The target is odorant binding protein 23 from Cucujiformia.

Target sequence: MKYFPHLCLCLIFFELSEAAMSEAQLKAAVKLVRNMCQPKSKATNEDIEKMHHGDWNIDRTAMCYMHCALNSNKLITKENVFNRDYAITLAEKNLPTALKTASIEAANLCKDSAKTLDDKCVAAYEISKCLYESNPEKYFLP

Starting minibinder sequence: QSEDFLDAVISVLRVVIEPLKEAEDDDDDGDSESAHFLREIMQVLLDEVDEAKENGGSDEVEEEIQAAFDALVRMYRQFLQ

Predicted complex (target, then binder):
């Protein structure tokens, strides 16, 4: 009896997670990650917009913002390496069909993109820039 | 009816956040950082729903909250696996 509410919540979550995310759900999730990570990093809206438009001449605060975004989804390891295998797992499970193939291809191209392993923010920048450059039209990171 | 929806989302988020606080503090299984971020993301949505409730909400705001809630349910399921 004491686990009944927990069991009901688990059943609800199980049923709701059977399908891939809609594009609206992905957009909402991306916005939540931005709203979590932007205050932590003090990244400017200008730098975030610059990254989305292919201008990666950004301040360090936006690099640390990208670390927060990648780290919160387990896409960068404690060793500051891109977690390519988990990125592919998330893409297969969650991404809308329109983004799935491009995202898996980008993940494979970017498996070794982190070069500055002694700086987590720069490593995250290197990963994110690689993912963008692999397919700018399909880039959806926060 | 929109107040009932926002109240339901608040109720579910508050129930789910509490086990995440415990998992956040448990160093044994290595999931503490994942629990921390999931709890923080859920808190972001909870704050947005509280604000929407104070401001009366709109159909557009509630649709966005529904999409965000559905995404968080998915993230929570993935955390449990």
């Amino acid at each position: 009896m004491k686990y009944f509410p927990h069991l009901c919540l688990c059943l609800i979550f199980f049923e709701l997670s059977e399908a891939a995310m809609s594009e609206a759900q992905l957009k909402a999730a991306v916005k939540l990650v931005r709203n979590m990570c932007q205050p932590k990093s003090k990244a400017t809206n200008e730098d975030i917009e610059k990254m989305h438009h292919g201008d990666w001449n950004i301040d360090r605060t936006a690099m640390c913002y990208m670390h927060c975004a990648l780290n919160s989804n387990k896409l960068i390891t404690k060793e500051n390496v891109f977690n390519r295998d988990y990125a592919i797992t998330l893409a297969e499970k969650n991404l809308p069909t329109a983004l799935k193939t491009a995202s898996i291809e980008a993940a494979n191209l970017c498996k070794d993109s982190a070069k500055t392993l002694d700086d987590k923010c720069v490593a995250a920048y290197e990963i994110s820039k690689c993912l963008y450059e692999s397919n700018p039209e399909k880039y959806f990171l926060p | 009816q929109s107040e009932d929806f926002l109240d339901a989302v608040i109720s579910v988020l508050r129930v789910v956040i509490e086990p995440l606080k415990e998992a956040e503090d448990d160093d044994d299984d290595g999931d503490s950082e994942s629990a921390h971020f999931l709890r923080e993301i859920m808190q972001v949505l909870l704050d947005e729903v509280d604000e929407a409730k104070e401001n009366g909400g709109s159909d557009e705001v509630e649709e966005e909250i529904q999409a965000a809630f559905d995404a968080l349910v998915r993230m929570y399921r993935q955390f449990l696996q």

All structures and binding effects described here are computed predictions, and none has been measured in an experiment.

## Candidate 1: V44W, E48F, Y76I, R77M

Together, V44W, E48F, Y76I and R77M are predicted to be very harmful. In the starting binder, V44 lies against the target's L32, N35 and M36, and Y76 against its F13, while E48 and R77 hydrogen-bond to target N35 and S17. The new side chains cannot make those bonds, and tryptophan may crowd the valine's site. The model finds no reliable binding mode, and no single substitution can be blamed.

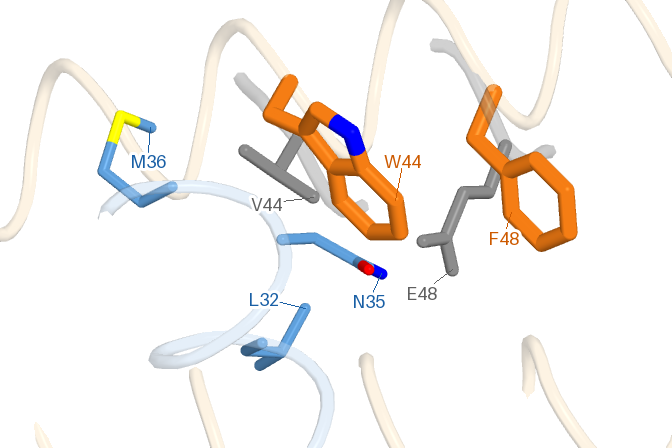
V44W and E48F near target L32, N35 and M36, with old side chains gray, new ones orange and target residues blue. The close-ups each come from a single predicted structure, whose polar contacts are dashed; some don't hold up in repeat predictions, and the text doesn't count them.

## Candidate 2: E33V, F37W, V44F, R77N

The combination E33V, F37W, V44F and R77N is far inferior to the start by the score, and its placement is uncertain. Valine cannot replace the hydrogen bond from binder E33 to target N71, and asparagine may be too short to reach target S17. Binder F37 and V44, both touching target M36, also grow, so crowding could contribute.

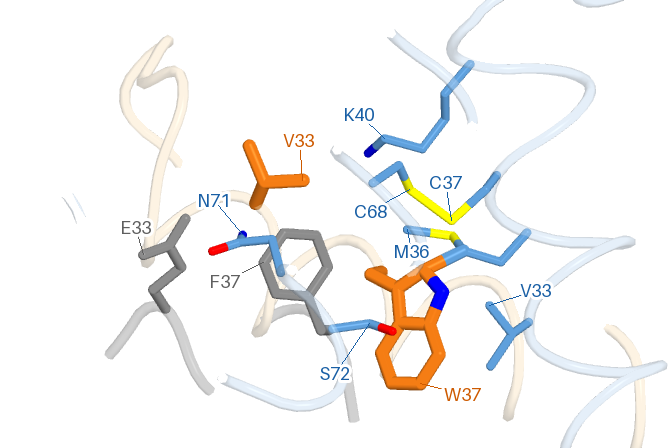
F37W and E33V with target M36, K40, N71 and S72.

## Candidate 3: E40Y

E40Y alone is predicted to diminish binding sharply. The binder's E40 rests on target M36 and forms a salt bridge with target K40. Tyrosine removes the charge and adds a broad ring, and either change might explain why the complex can no longer be modelled with confidence.

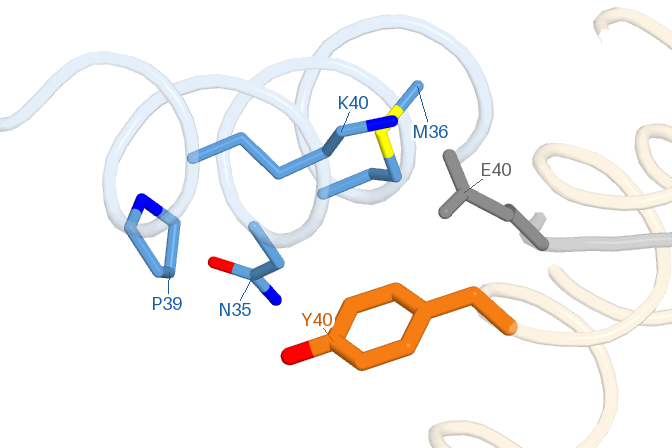
E40Y beside target N35, M36, P39 and K40.

## Candidate 4: V73L

V73L, in the binder's third helix, is predicted to be helpful. Valine touches the target's F13 and L16, whereas leucine meets its I12, and binder Y76 loses contact with F13. A longer hydrophobic side chain may suit this greasy patch, and leucine favors a helix more than valine does, but the contacts alone do not explain the gain. This becomes the best design so far.

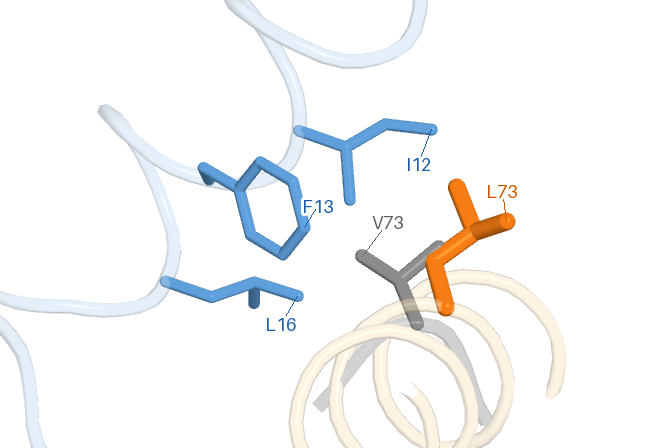
V73L with target I12, F13 and L16.

## Candidate 5: D47R

D47R is predicted to be harmless, scoring about level with the best design so far. Neither side chain at this position in the binder's second helix keeps in contact with the target, which probably explains why reversing the charge matters so little. The substitution is not kept.

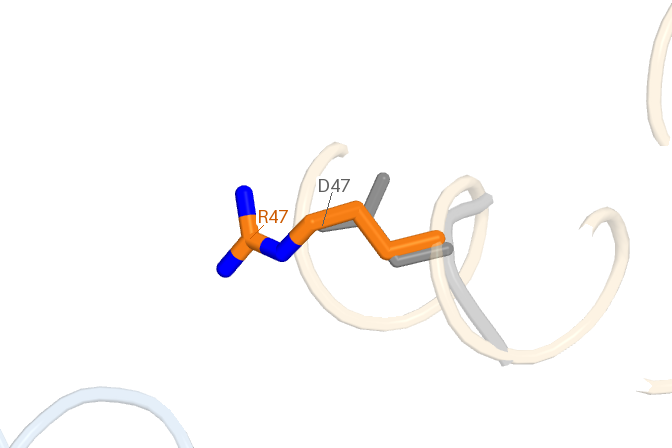
D47R, with no target residue near enough to be drawn.

## Candidate 6: S34K, F37L, E48I, Q81N

Predicted binding falls steeply with S34K, F37L, E48I and Q81N, and no dependable arrangement emerges. Binder S34 hydrogen-bonds to target K74, so a lysine there could bring like charges together. Leucine also offers less surface than F37 to the target's M36, N71 and S72. Binder E48 and Q81 contribute little contact at this stage, though their substitutions cannot be ruled out as causes.

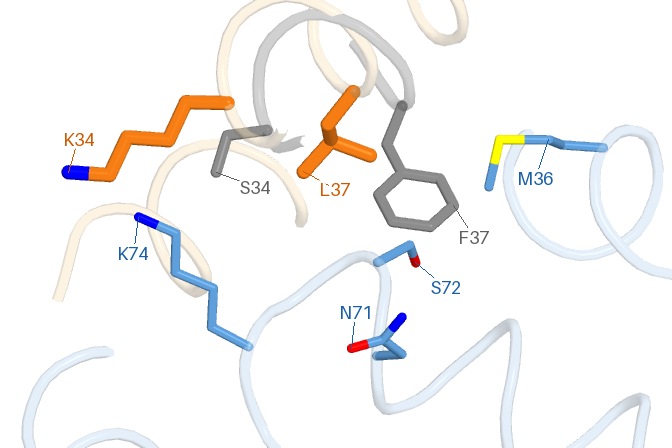
F37L and S34K, laid onto the earlier design's pose, near target M36, N71, S72 and K74.

## Candidate 7: I41L

I41L is superior by the score. Isoleucine in the binder's second helix sits against target L32 and M36, and leucine keeps both while also reaching V33. The two side chains are the same size, so moving the branch farther from the backbone probably improves the fit to this hydrophobic surface. I41L joins V73L in the best design so far.

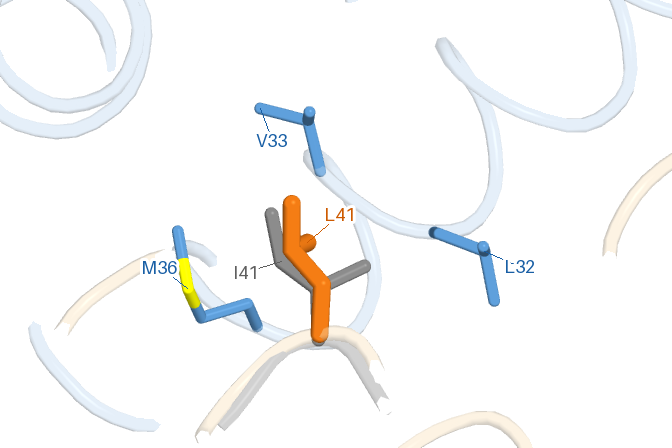
I41L against target L32, V33 and M36.

## Candidate 8: E40F

E40F is predicted to be very harmful, leaving the binder without a convincing placement. Phenylalanine might seem a natural partner for target M36, but it cannot form the glutamate's salt bridge to target K40. Its resemblance to E40Y in outcome suggests that the trouble is the lost charge or the ring, rather than tyrosine's hydroxyl.

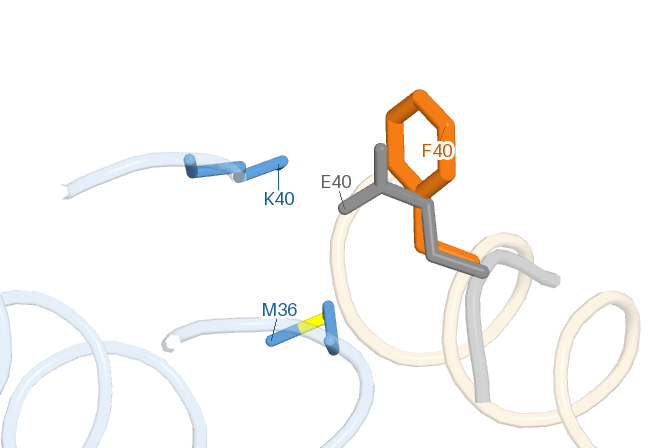
E40F next to target M36 and K40.

## Candidate 9: V12T, D31K, D70Q, M75F

As a set, V12T, D31K, D70Q and M75F are predicted to boost binding. Binder M75 only grazes target A29, while F75 settles against both A29 and M21. Q70 keeps the aspartate's contact with target Q25 and adds a hydrogen bond, and binder L45 now meets target L32. The new T12 just brushes target H6 and C10, and K31 makes no lasting contact.

Fuller packing and the hydrogen bond are plausible reasons, but their effects cannot be separated here. All four substitutions enter the best design so far.

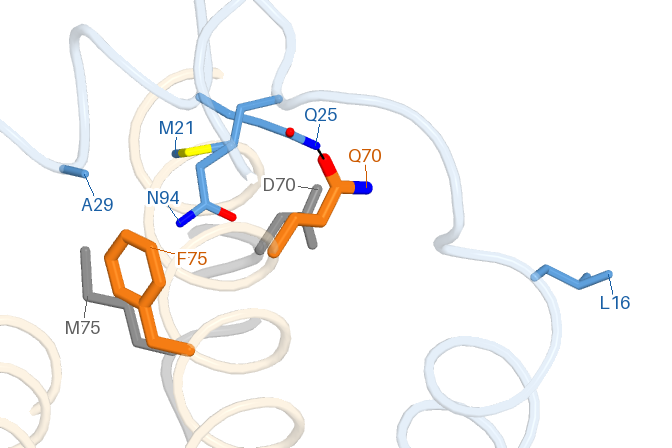
D70Q and M75F among target M21, Q25 and A29.

## Candidate 10: D28P

By the score, D28P is far inferior. This binder loop position has no lasting target contact with either residue, yet binder L45 loses target L32, and binder R74 loses a hydrogen bond to the backbone of target K93. Proline might restrict the loop and shift the helices, but local contacts do not explain the result.

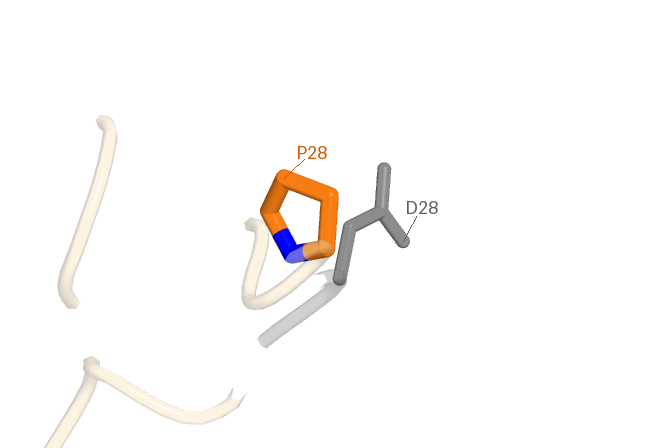
D28P, with no target residue close enough to appear.

## Candidate 11: E48I, E64A, A67S, A68Y

A large drop in predicted binding follows E48I, E64A, A67S and A68Y, and the binder's position becomes uncertain. The set removes binder E48's hydrogen bond to target N35 and binder E64's salt bridge to target K31. It also alters small residues that lie close against the target, A67 at its A24 and Q25 and A68 at its L32, where tyrosine may not fit.

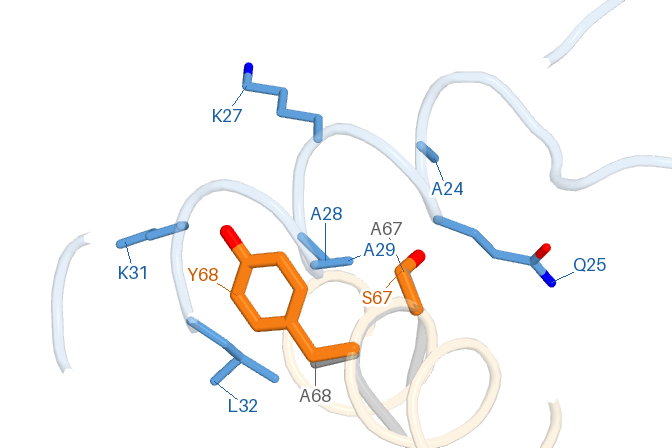
A67S and A68Y, laid onto the earlier design's pose, facing target A24, Q25, A28 and L32.

## Candidate 12: V15E

V15E, in the binder's first helix, is predicted to diminish binding greatly. Valine has no regular target contact, and glutamate only skims target H6. Binder R74 gains a hydrogen bond to target Q25 but loses the one to K93, while binder L45 and A67 part from target L32 and A24. These distant shifts hint that the charge disturbs how the binder's helices sit together.

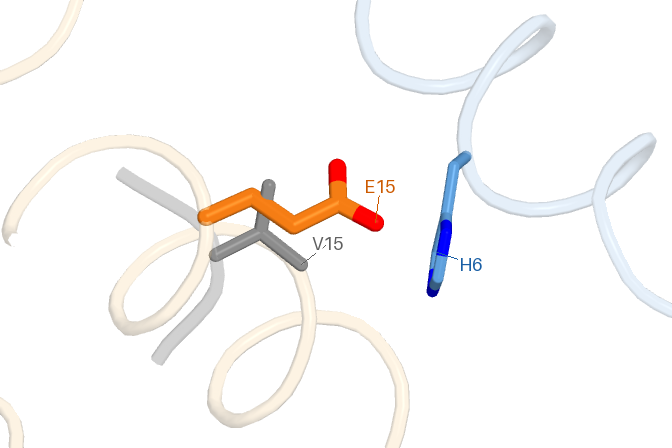
V15E near target H6.

## Candidate 13: A8L, E40K, L41T, L72K

The group A8L, E40K, L41T and L72K is predicted to be very harmful and yields no trustworthy complex. E40K puts a positive charge opposite the target's K40, while L41T and L72K bring polar groups against its hydrophobic L32. A8L adds bulk beside target P5. Any of these could contribute.

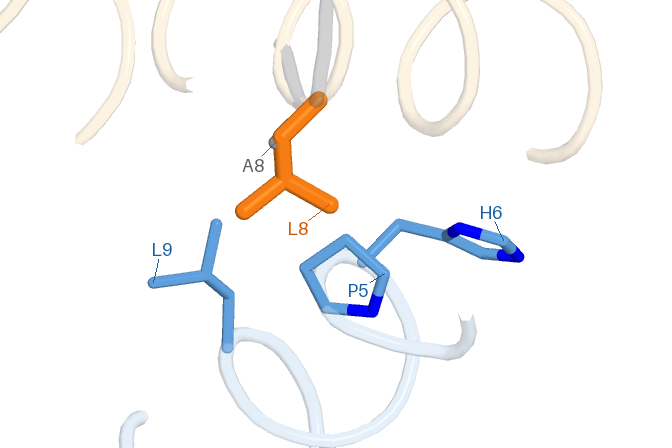
A8L, laid onto the earlier design's pose, beside target P5, H6 and L9.

## Candidate 14: F75L

F75L proves far inferior by the score. Leucine still touches target M21 but no longer reaches A29. Binder A71 gains contact with target Q25, while binder R74 loses its hydrogen bonds to target K93 and N94. The phenyl ring seems to fill this site and steady the neighboring arginine, so hydrophobicity alone is probably not enough.

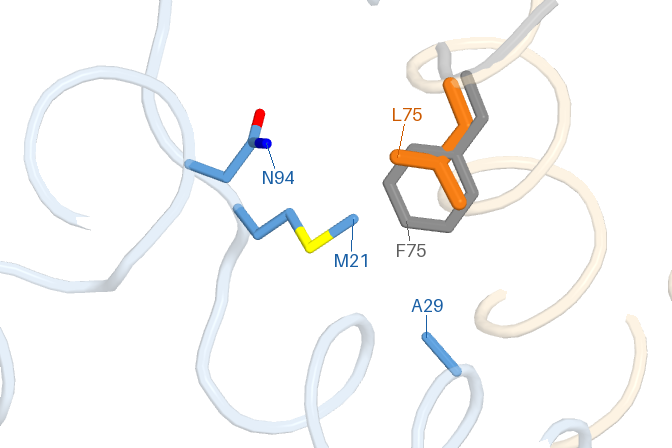
F75L with target M21, A29 and N94.

## Candidate 15: R74Q

R74Q is predicted to diminish binding. The binder's arginine lies along target F13, A20, M21 and N94, and hydrogen-bonds to N94 and the backbones of A19 and K93. Glutamine keeps the bonds to A19 and N94, but loses the K93 bond and trades that broad packing for contact with target S17. Binder A67 also leaves target A24. Arginine's length appears to matter alongside its hydrogen bonding.

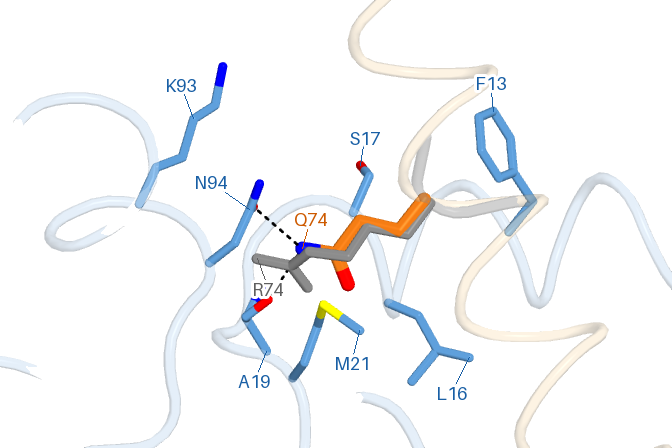
R74Q among target F13, S17, A19, M21, K93 and N94.

## Candidate 16: F37N, E40I, V44I, A68G

Combining F37N, E40I, V44I and A68G is predicted to be harmful. Binder N37 keeps target M36 and hydrogen-bonds to target K40, but gives up N71 and S72. I40 loses the salt bridge, I44 adds contact with target N35, and G68 scarcely reaches target L32. Binder L45, E48 and R74 also lose interactions.

The complex still holds a defined arrangement, so the salt bridge is not always required for one. N37 may partly stand in for it.

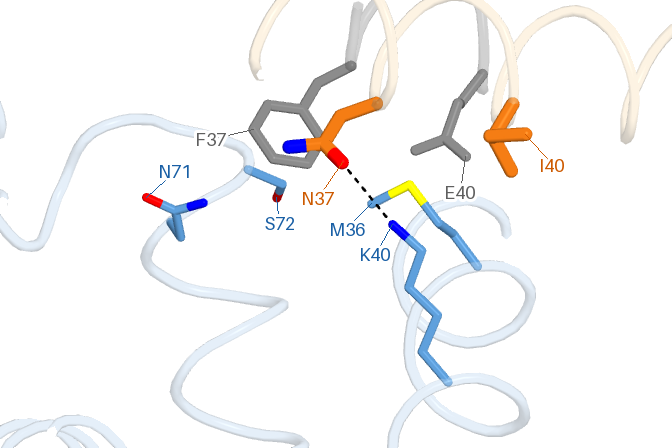
F37N and E40I with target M36, K40, N71 and S72.

## Candidate 17: F37L, E40M, R74S, F75Y

With F37L, E40M, R74S and F75Y, the design is far inferior by the score and cannot be placed reliably. The binder's second helix gives up an aromatic ring and its salt bridge to target K40. In the third, serine is probably too short for arginine's hydrogen bonds, and tyrosine adds a hydroxyl near target M21 and A29. The individual costs are unknown.

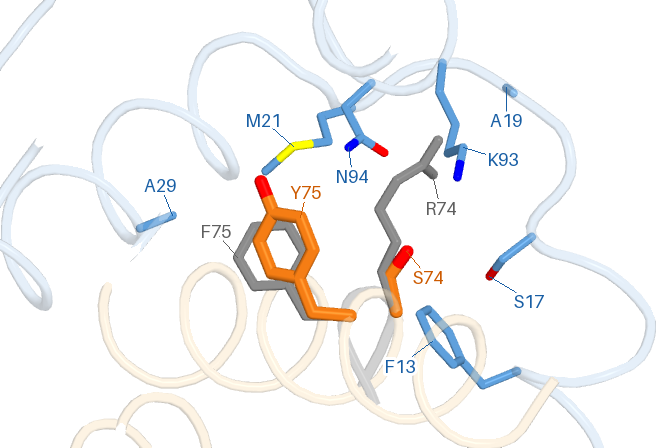
R74S and F75Y, laid onto the earlier design's pose, near target A19, M21, A29, K93 and N94.

## Candidate 18: E64R, A67E, A71S, R77L

E64R, A67E, A71S and R77L are predicted to diminish binding severely, with no clear binding mode remaining. E64R turns attraction to target K31 into likely repulsion. A67E and A71S put larger, polar side chains near target Q25, and R77L shortens a residue that stretches along target F13, F14 and S17. None is tested separately.

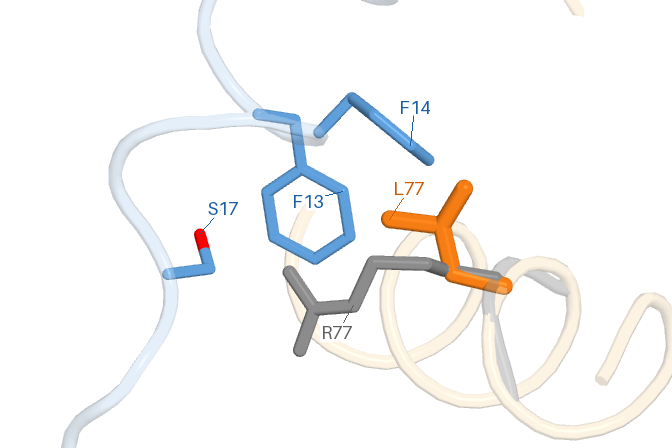
R77L, laid onto the earlier design's pose, with target F13, F14 and S17.

## Candidate 19: L41H

L41H is predicted to be very harmful on its own, and the model loses confidence in the binder's placement. Leucine nestles against the target's L32, V33 and M36, whose side chains offer histidine's polar ring no good hydrogen-bonding partner. That mismatch is the likely cause, and leucine stays.

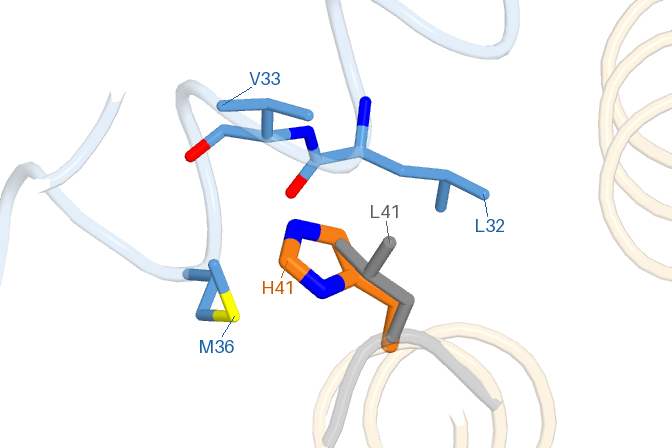
L41H against target L32, V33 and M36.

## What this target wants

The best design overall is candidate 9, which carries V12T, D31K, I41L, D70Q, V73L and M75F. It is far superior to the start by the score, and its interface is predicted with confidence.

Final sequence: QSEDFLDAVISTLRVVIEPLKEAEDDDDDGKSESAHFLRELMQVLLDEVDEAKENGGSDEVEEEIQAAFQALLRFYRQFLQ

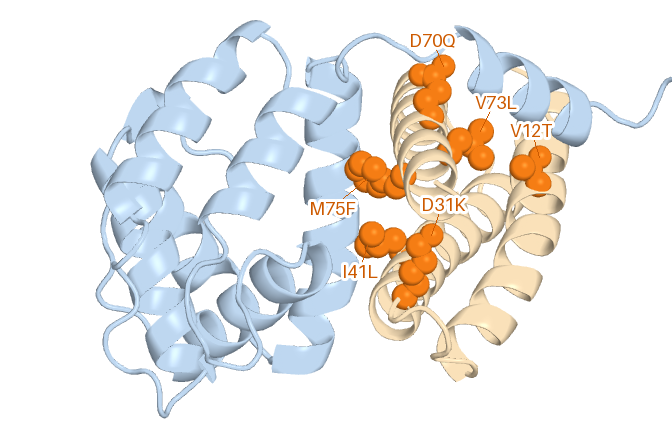
The whole final complex, with the target pale blue, the binder pale orange and side chains that differ from the start as orange spheres.

The predictions favor a hydrophobic center on the binder's second and third helices. Binder F37, L41, V44, L45, A68 and L72 cover the target surface around L32 and M36, with leucine the best residue tried at 41. Leucine is also preferred to valine at binder position 73, near target F13, and phenylalanine to leucine at 75, against target M21 and A29.

Around that center, the predictions favor well-matched polar residues: binder E40 opposite target K40, and a long arginine at 74 reaching target A19, K93 and N94. Binder E64 pairs with target K31, binder E48 and Q70 bond to target N35 and Q25, and binder R77 lies along target F13, although these are changed only in groups.

The changes to avoid, by these predictions, are aromatic rings at binder position 40, polar residues at 41, and smaller side chains at 74 or 75. Enlarging V44 or A68 to an aromatic residue also looks risky, on weaker evidence. Even positions without target contacts need care: D47R is neutral in the model, but V15E and D28P are both very costly.